# Mutating a minibinder against a phage protein

The target is a phage protein, or possibly one domain of it.

Target sequence: MEQLTIFDVMDETKNKLYEVLEKNGLDYKIHKYYLYSDYEGAVQYYYIRTTDNTIIDLCISDFPEIFAIHKGFRDKQIRKINNWNL

Starting binder sequence: HLSEKEIKEKKKIIYHVFWKINAFLNHKVPEIVEKNKERIQKVFLELADEMVGLSDKNIEKFKKEMLEELKKRKIKSVEEIIELARKLVKKFLQ

A model of the two together, with the target as the first chain:
């Protein structure tokens, strides 16, 4: 389990992503994140990989939301990736 | 007919549709999406401008039809994604 560092706190984008996760009742720790699309700054799609190898698709916008949560290869639930909610 | 503010708010709704399509594609065909991120985003922005005149109901129908078709297909190229999106937008604009 990775701990938050002082550099994690100073990362404004990472802080915004954690805010969205927290508002949705999720306590995942972000390992890496990628900005995959940016619609004029109004809707920004982030692809997040957590420390426990969970993949989260989420947007930052006026109405932040999570589209899907997928498990990586950590357990049997991860291999059922086609069970995500569309 | 629509004010500048109304157009901007409508585009946000459409942008929310396209980011979800992009997320689905990133899981289904990540290699294609990774290599073509800028082209896909440019096309989706152009299509969003065209879709401003659609009702929210038809925008939601577009999303569902696009995702259903993408689920069914063996996607081999970015051109297939773009052609499908253009075809569906044209269908809803007629």
């Amino acid at each position: 389990m990775e701990q938050l560092t002082i550099f994690d706190v100073m990362d404004e984008t990472k802080n915004k992503l954690y805010e969205v996760l927290e508002k949705n009742g999720l306590d995942y720790k972000i390992h890496k994140y990628y900005l995959y699309s940016d619609y004029e700054g109004a809707v920004q799609y982030y692809y997040i990989r957590t420390t426990d190898n969970t993949i989260i698709d989420l947007c930052i916008s006026d109405f932040p939301e999570i589209f899907a949560i997928h498990k990586g290869f950590r357990d049997k639930q991860i291999r059922k990736i086609n069970n995500w909610n569309l | 007919h629509l004010s500048e503010k109304e157009i901007k708010e409508k585009k946000k709704i459409i942008y929310h549709v396209f980011w979800k399509i992009n997320a689905f594609l990133n899981h289904k065909v990540p290699e294609i999406v990774e290599k073509n991120k800028e082209r896909i985003q440019k096309v989706f922005l152009e299509l969003a401008d065209e879709m401003v005149g659609l009702s929210d109901k038809n925008i939601e129908k577009f999303k569902k039809e696009m995702l259903e078709e993408l689920k069914k297909r063996k996607i081999k190229s970015v051109e297939e994604i773009i052609e499908l999106a253009r075809k569906l937008v044209k269908k809803f604009l007629q």

All structures and changes in binding described here are computational predictions, not measurements.

1. The starting binder is the first reference, meaning the best design so far. Y15R replaces a helix 1 tyrosine that packs against target Y39, E40, A42 and V43 and hydrogen-bonds to E40. The predicted effect is strongly negative, and the mutation is dropped. The variant cannot be placed confidently on the target, which suggests that a positive charge near target E40 is no substitute for the aromatic ring.

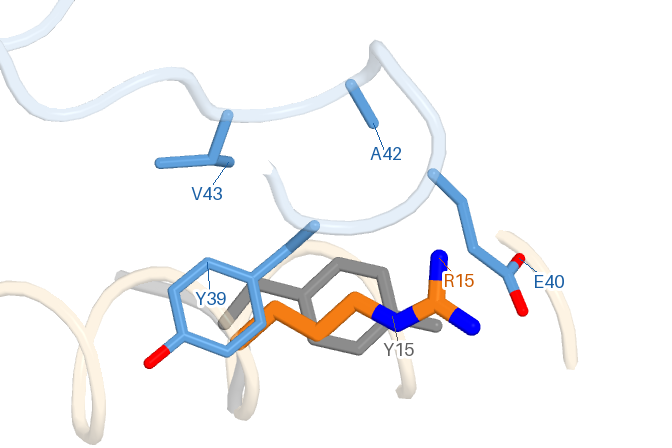
Y15R is overlaid on the reference pose, with the old side chain in gray, the new one in orange and target Y39, E40, A42 and V43 in blue. Dashes in these pictures mark polar contacts in a single prediction; the text counts only contacts that most of the models share.

2. N22L changes a helix 1 asparagine that rests against target Y45. The calculation heavily disfavors it, so N22 stays. No reliable bound arrangement emerges. Since leucine is similar in size, the loss of the polar amide may be responsible.

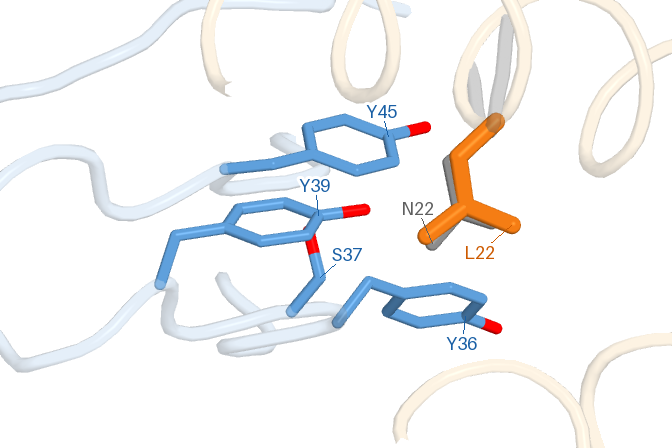
N22L is overlaid on the reference pose beside target Y36, S37, Y39 and Y45.

3. N26F replaces a helix 1 asparagine that contacts target Y36 and Y47 and hydrogen-bonds to target Y45. Predicted binding is about the same, and the reference stands. Phenylalanine keeps the packing but loses the hydrogen bond. New hydrogen bonds, from binder N22 to target S37 and Y39 and from binder K37 to the target L35 backbone, may compensate.

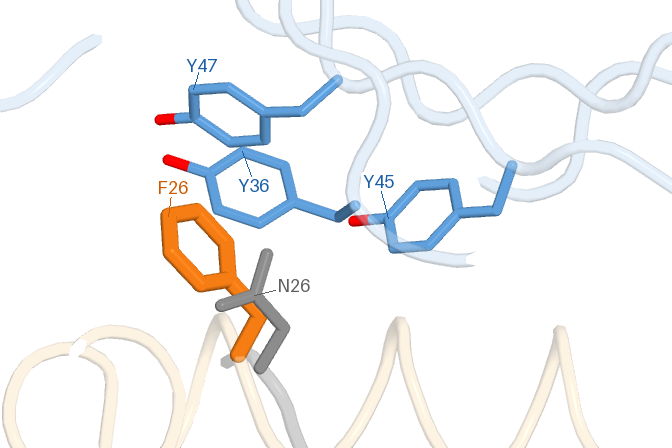
N26F is shown with target Y36, Y45 and Y47.

4. W19F shrinks a helix 1 aromatic residue that lies across target V43, Y45, D57, L58, C59, E65 and F67. The variant is predicted to bind better and becomes the reference. F19 retains contact with target Y45, L58, C59 and F67. The smaller ring probably fits this largely hydrophobic patch more comfortably, even though it reaches less far.

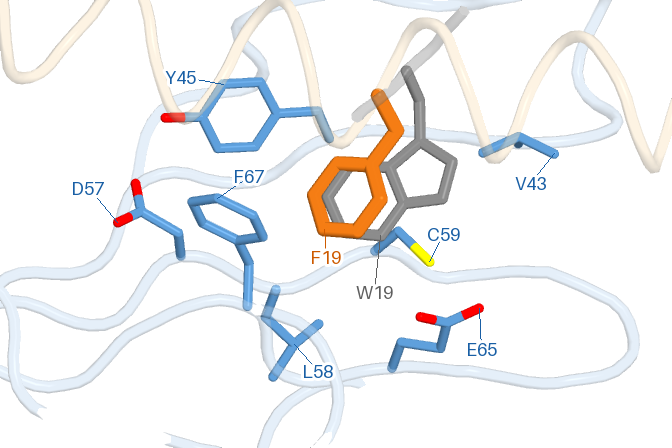
W19F is shown with target V43, Y45, D57, L58, C59, E65 and F67.

5. N26R returns to the asparagine that touches target Y36 and Y47 and hydrogen-bonds to Y45. It is predicted to weaken binding and is set aside. Arginine keeps the packing without the hydrogen bond, and binder Q41 stops packing against target D38. Phenylalanine loses the same bond at no evident cost in step 3, so arginine's charge or flexibility is the likelier problem.

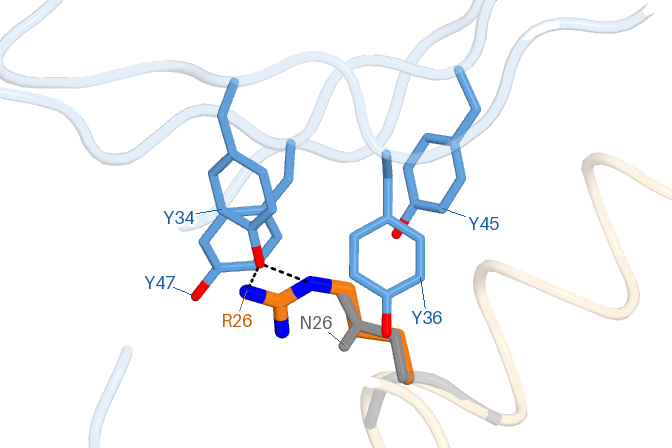
N26R appears among target Y34, Y36, Y45 and Y47.

6. K37H alters a helix 2 lysine that leans on target Y36. The calculation shows no clear preference, so K37 remains. Histidine only grazes that tyrosine, suggesting that this packing contributes little.

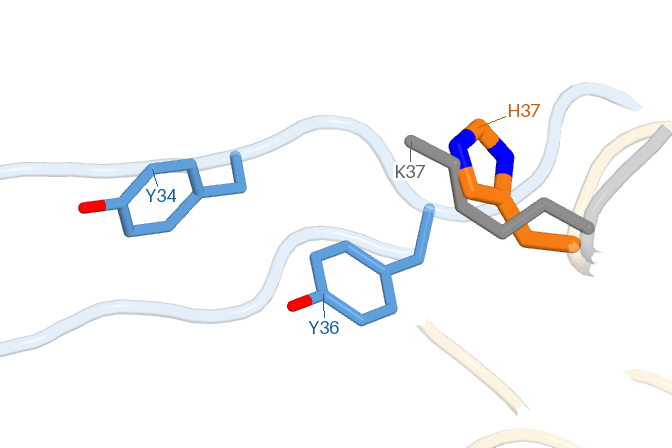
K37H is drawn with target Y34 and Y36.

7. H27R replaces a helix 1 histidine that packs against target D57, H70 and I78 and hydrogen-bonds to D57 and H70. The predicted effect is roughly neutral, and the mutation is not kept. Arginine holds on to target H70 and reaches L86, but forms no salt bridge with D57. The contacts gained and lost may balance.

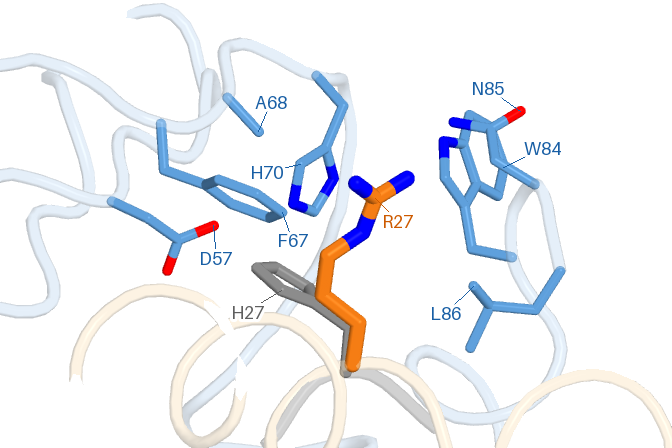
H27R is shown with the old binder overlaid on the new pose, near target D57, H70 and L86.

8. H16Y enlarges a helix 1 residue that touches target V43 and E65 and hydrogen-bonds to S61 and E65. The variant is predicted to bind worse and is discarded. Tyrosine contacts target C59 and still bonds to E65, but no longer to S61. Binder K20 loses its salt bridge to target E65, while binder F19 and A23 lose target L58 and D57, respectively. The larger ring seems to unsettle its neighbors.

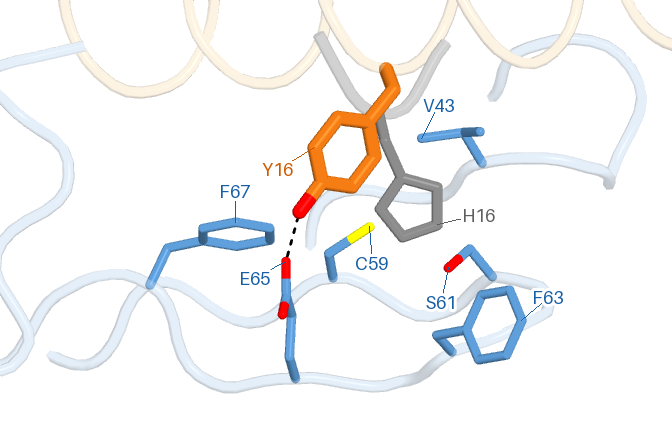
H16Y is shown with target V43, C59, S61 and E65.

9. N22Y changes the asparagine that, in the current reference, hydrogen-bonds to target S37 and Y39 while touching Y45. The predicted effect is sharply negative, and N22 is retained. As with leucine, the binder finds no dependable placement. Together, the results suggest that this site needs a compact polar side chain.

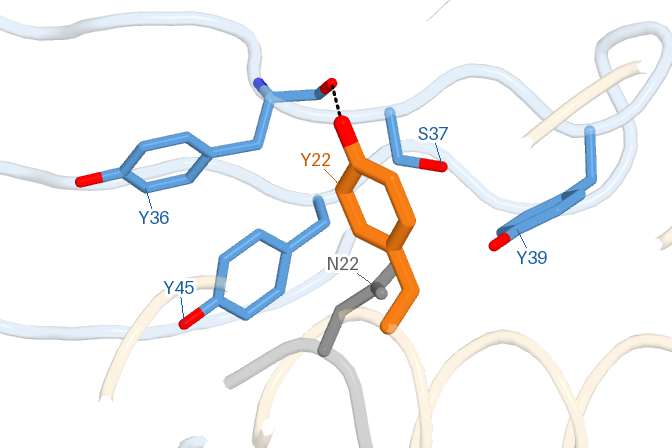
N22Y appears with target Y36, S37, Y39 and Y45.

10. K63E reverses the charge of a helix 3 residue with no persistent target contact. It is disfavored by the calculation and left out. Glutamate makes no lasting contact either, yet binder Y15 loses target A42, and binder H16 and K20 lose their packing and salt bridge, respectively, with target E65. An indirect electrostatic effect is possible, but no direct contact explains the result.

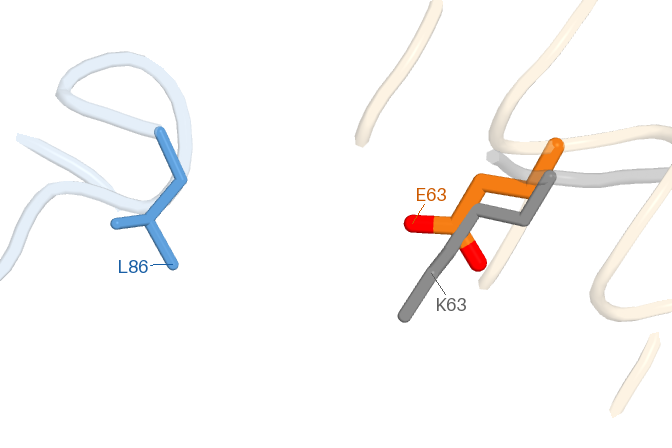
K63E is drawn with target L86.

11. K20E reverses the charge of a helix 1 lysine that forms a salt bridge with target E65 and lies against F67. Predicted binding weakens, so the lysine stays. Glutamate still touches target F67, but the salt bridge is gone, as is the packing of binder H16 against target E65 and binder A23 against target D57. This acidic part of the target probably repels the new carboxylate.

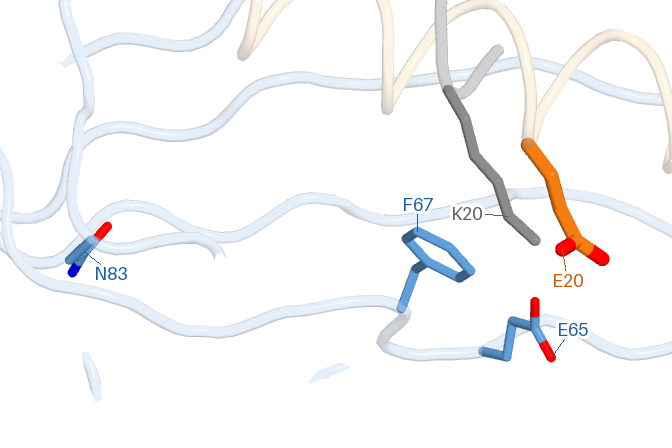
K20E is shown with target E65, F67 and N83.

12. Y15A cuts back the tyrosine that covers target Y39, E40, A42 and V43 and hydrogen-bonds to E40. The variant is predicted to bind far worse and is dropped. Alanine reaches only target Y39 and V43. Binder K12 and F19 gain some packing, while binder A23 and N26 lose some. A methyl group apparently cannot replace the ring's broad surface and the hydrogen bond.

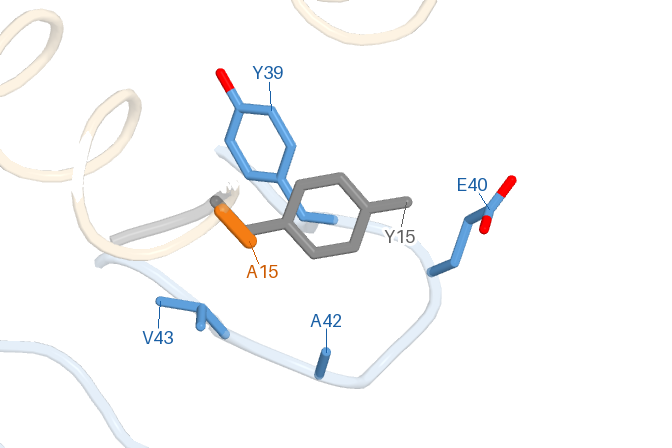
Y15A appears with target Y39, E40, A42 and V43.

13. M66L replaces a helix 3 methionine that has no stable contact with the target. The calculation favors it, and it joins W19F in the reference. Leucine also stays out of the interface. A close approach between the negative charges of binder E9 and target D62 disappears, as does the hydrogen bond from binder H27 to target H70. Leucine may adjust the packing of the binder's helices, though the contacts do not establish a cause.

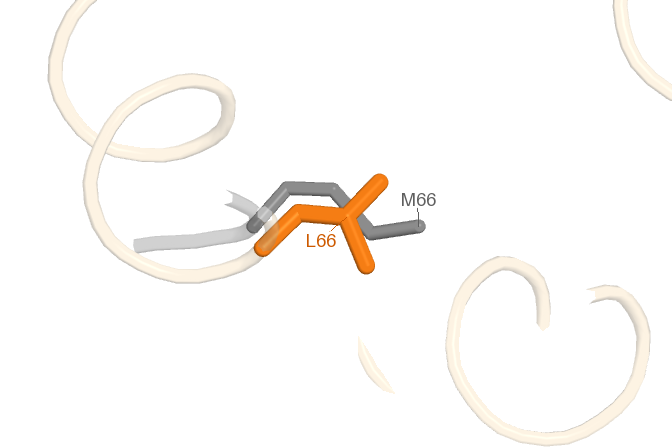
M66L is shown with no target residue near enough to draw.

14. V33S changes a loop valine that has no consistent target contact in the reference. The predicted effect is positive, and the mutation is carried forward. Serine makes no steady contact itself, but the binder shifts on the target. Binder F19 now touches target E65, binder N22 meets target Y36, and binder Q41 moves its packing from target D38 to Y39. The gain may come from the loop letting the helices settle differently.

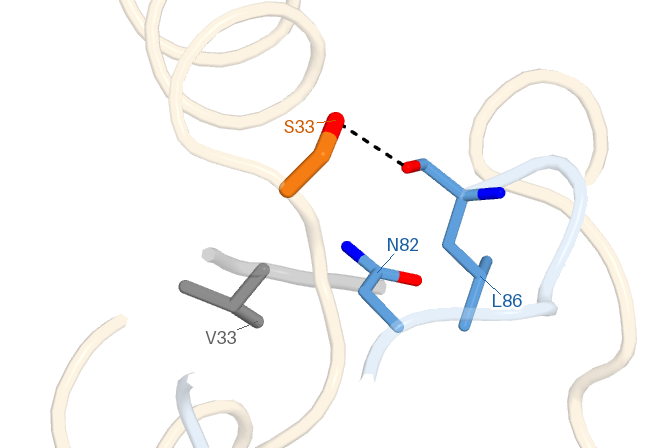
V33S is shown with the old binder overlaid on the new pose, along with target N82 and L86.

15. V17A trims a helix 1 valine that does not regularly touch the target. Predicted binding is essentially unchanged, and V17 stays. Alanine likewise makes no regular contact, so the difference in bulk seems to matter little here.

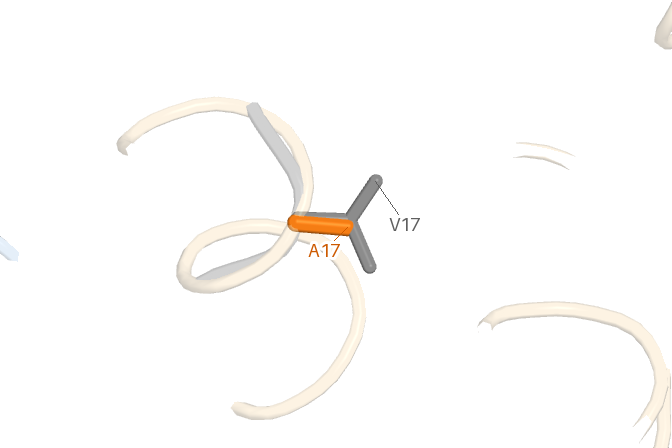
V17A is shown with no target residue in drawing range.

16. Y15L replaces the tyrosine that now packs against target Y39, E40 and V43 and hydrogen-bonds to E40. It is predicted to weaken binding greatly and is rejected. The calculation yields no trustworthy complex. Taken with arginine and alanine, leucine suggests that length or hydrophobicity alone is insufficient, and that the flat ring, its hydroxyl or both are needed.

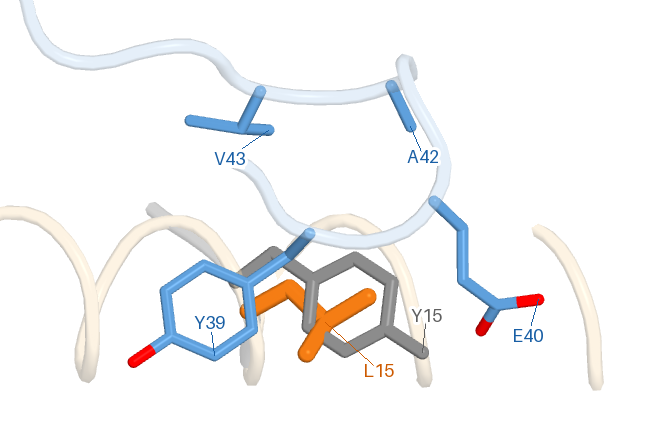
Y15L is overlaid on the reference pose beside target Y39, E40, A42 and V43.

17. E34Q removes the charge from a helix 2 glutamate that hydrogen-bonds to target Y34. The calculation rates the two designs about equally, leaving the reference unchanged. Glutamine has no lasting target contact, but binder N26 takes up a hydrogen bond to target Y34 and binder E31 touches target L86, perhaps offsetting the loss.

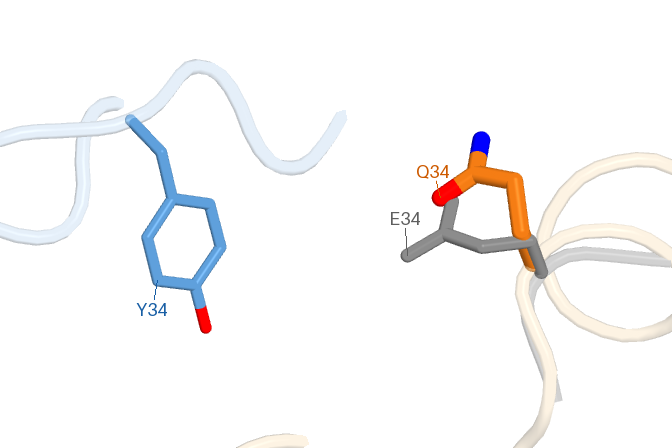
E34Q is drawn with target Y34.

The best design overall is W19F/M66L/V33S. It is predicted to bind far better than the starting binder, and its interface is modelled with confidence.

Final binder sequence: HLSEKEIKEKKKIIYHVFFKINAFLNHKVPEISEKNKERIQKVFLELADEMVGLSDKNIEKFKKELLEELKKRKIKSVEEIIELARKLVKKFLQ

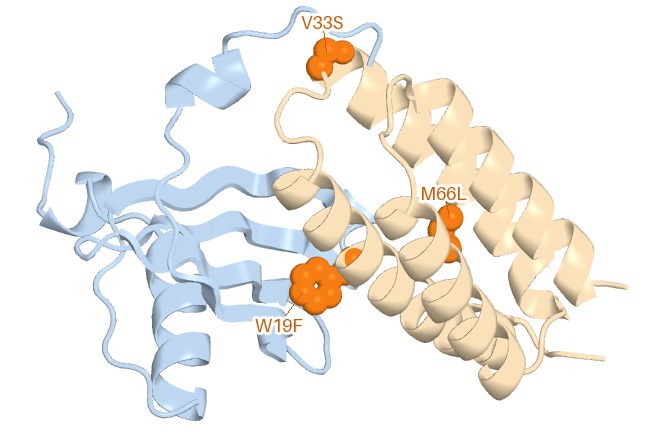
The final complex shows the target in pale blue and the binder in pale orange, with the mutated side chains as orange spheres.

The predictions favor a binder whose helix 1 carries most of the interface. They call for tyrosine at binder position 15, against target Y39, E40 and V43, and a small polar asparagine at 22, hydrogen-bonded to target S37 and Y39. They prefer phenylalanine to tryptophan at 19, on the patch formed by target Y45, L58, C59 and F67. Histidine suits position 16 beside target S61, and lysine at 20 complements target E65. In helix 2, binder Q41, F44 and L45 also pack around target Y39, although no step tests them.

Away from the target, the calculation favors serine at binder position 33 and leucine at 66. It tolerates V17A, N26F, H27R, E34Q and K37H individually, without a clear gain. The changes to avoid, according to the predictions, are replacing binder Y15 or N22, putting tyrosine at 16 or arginine at 26, and turning K20 or K63 into glutamate.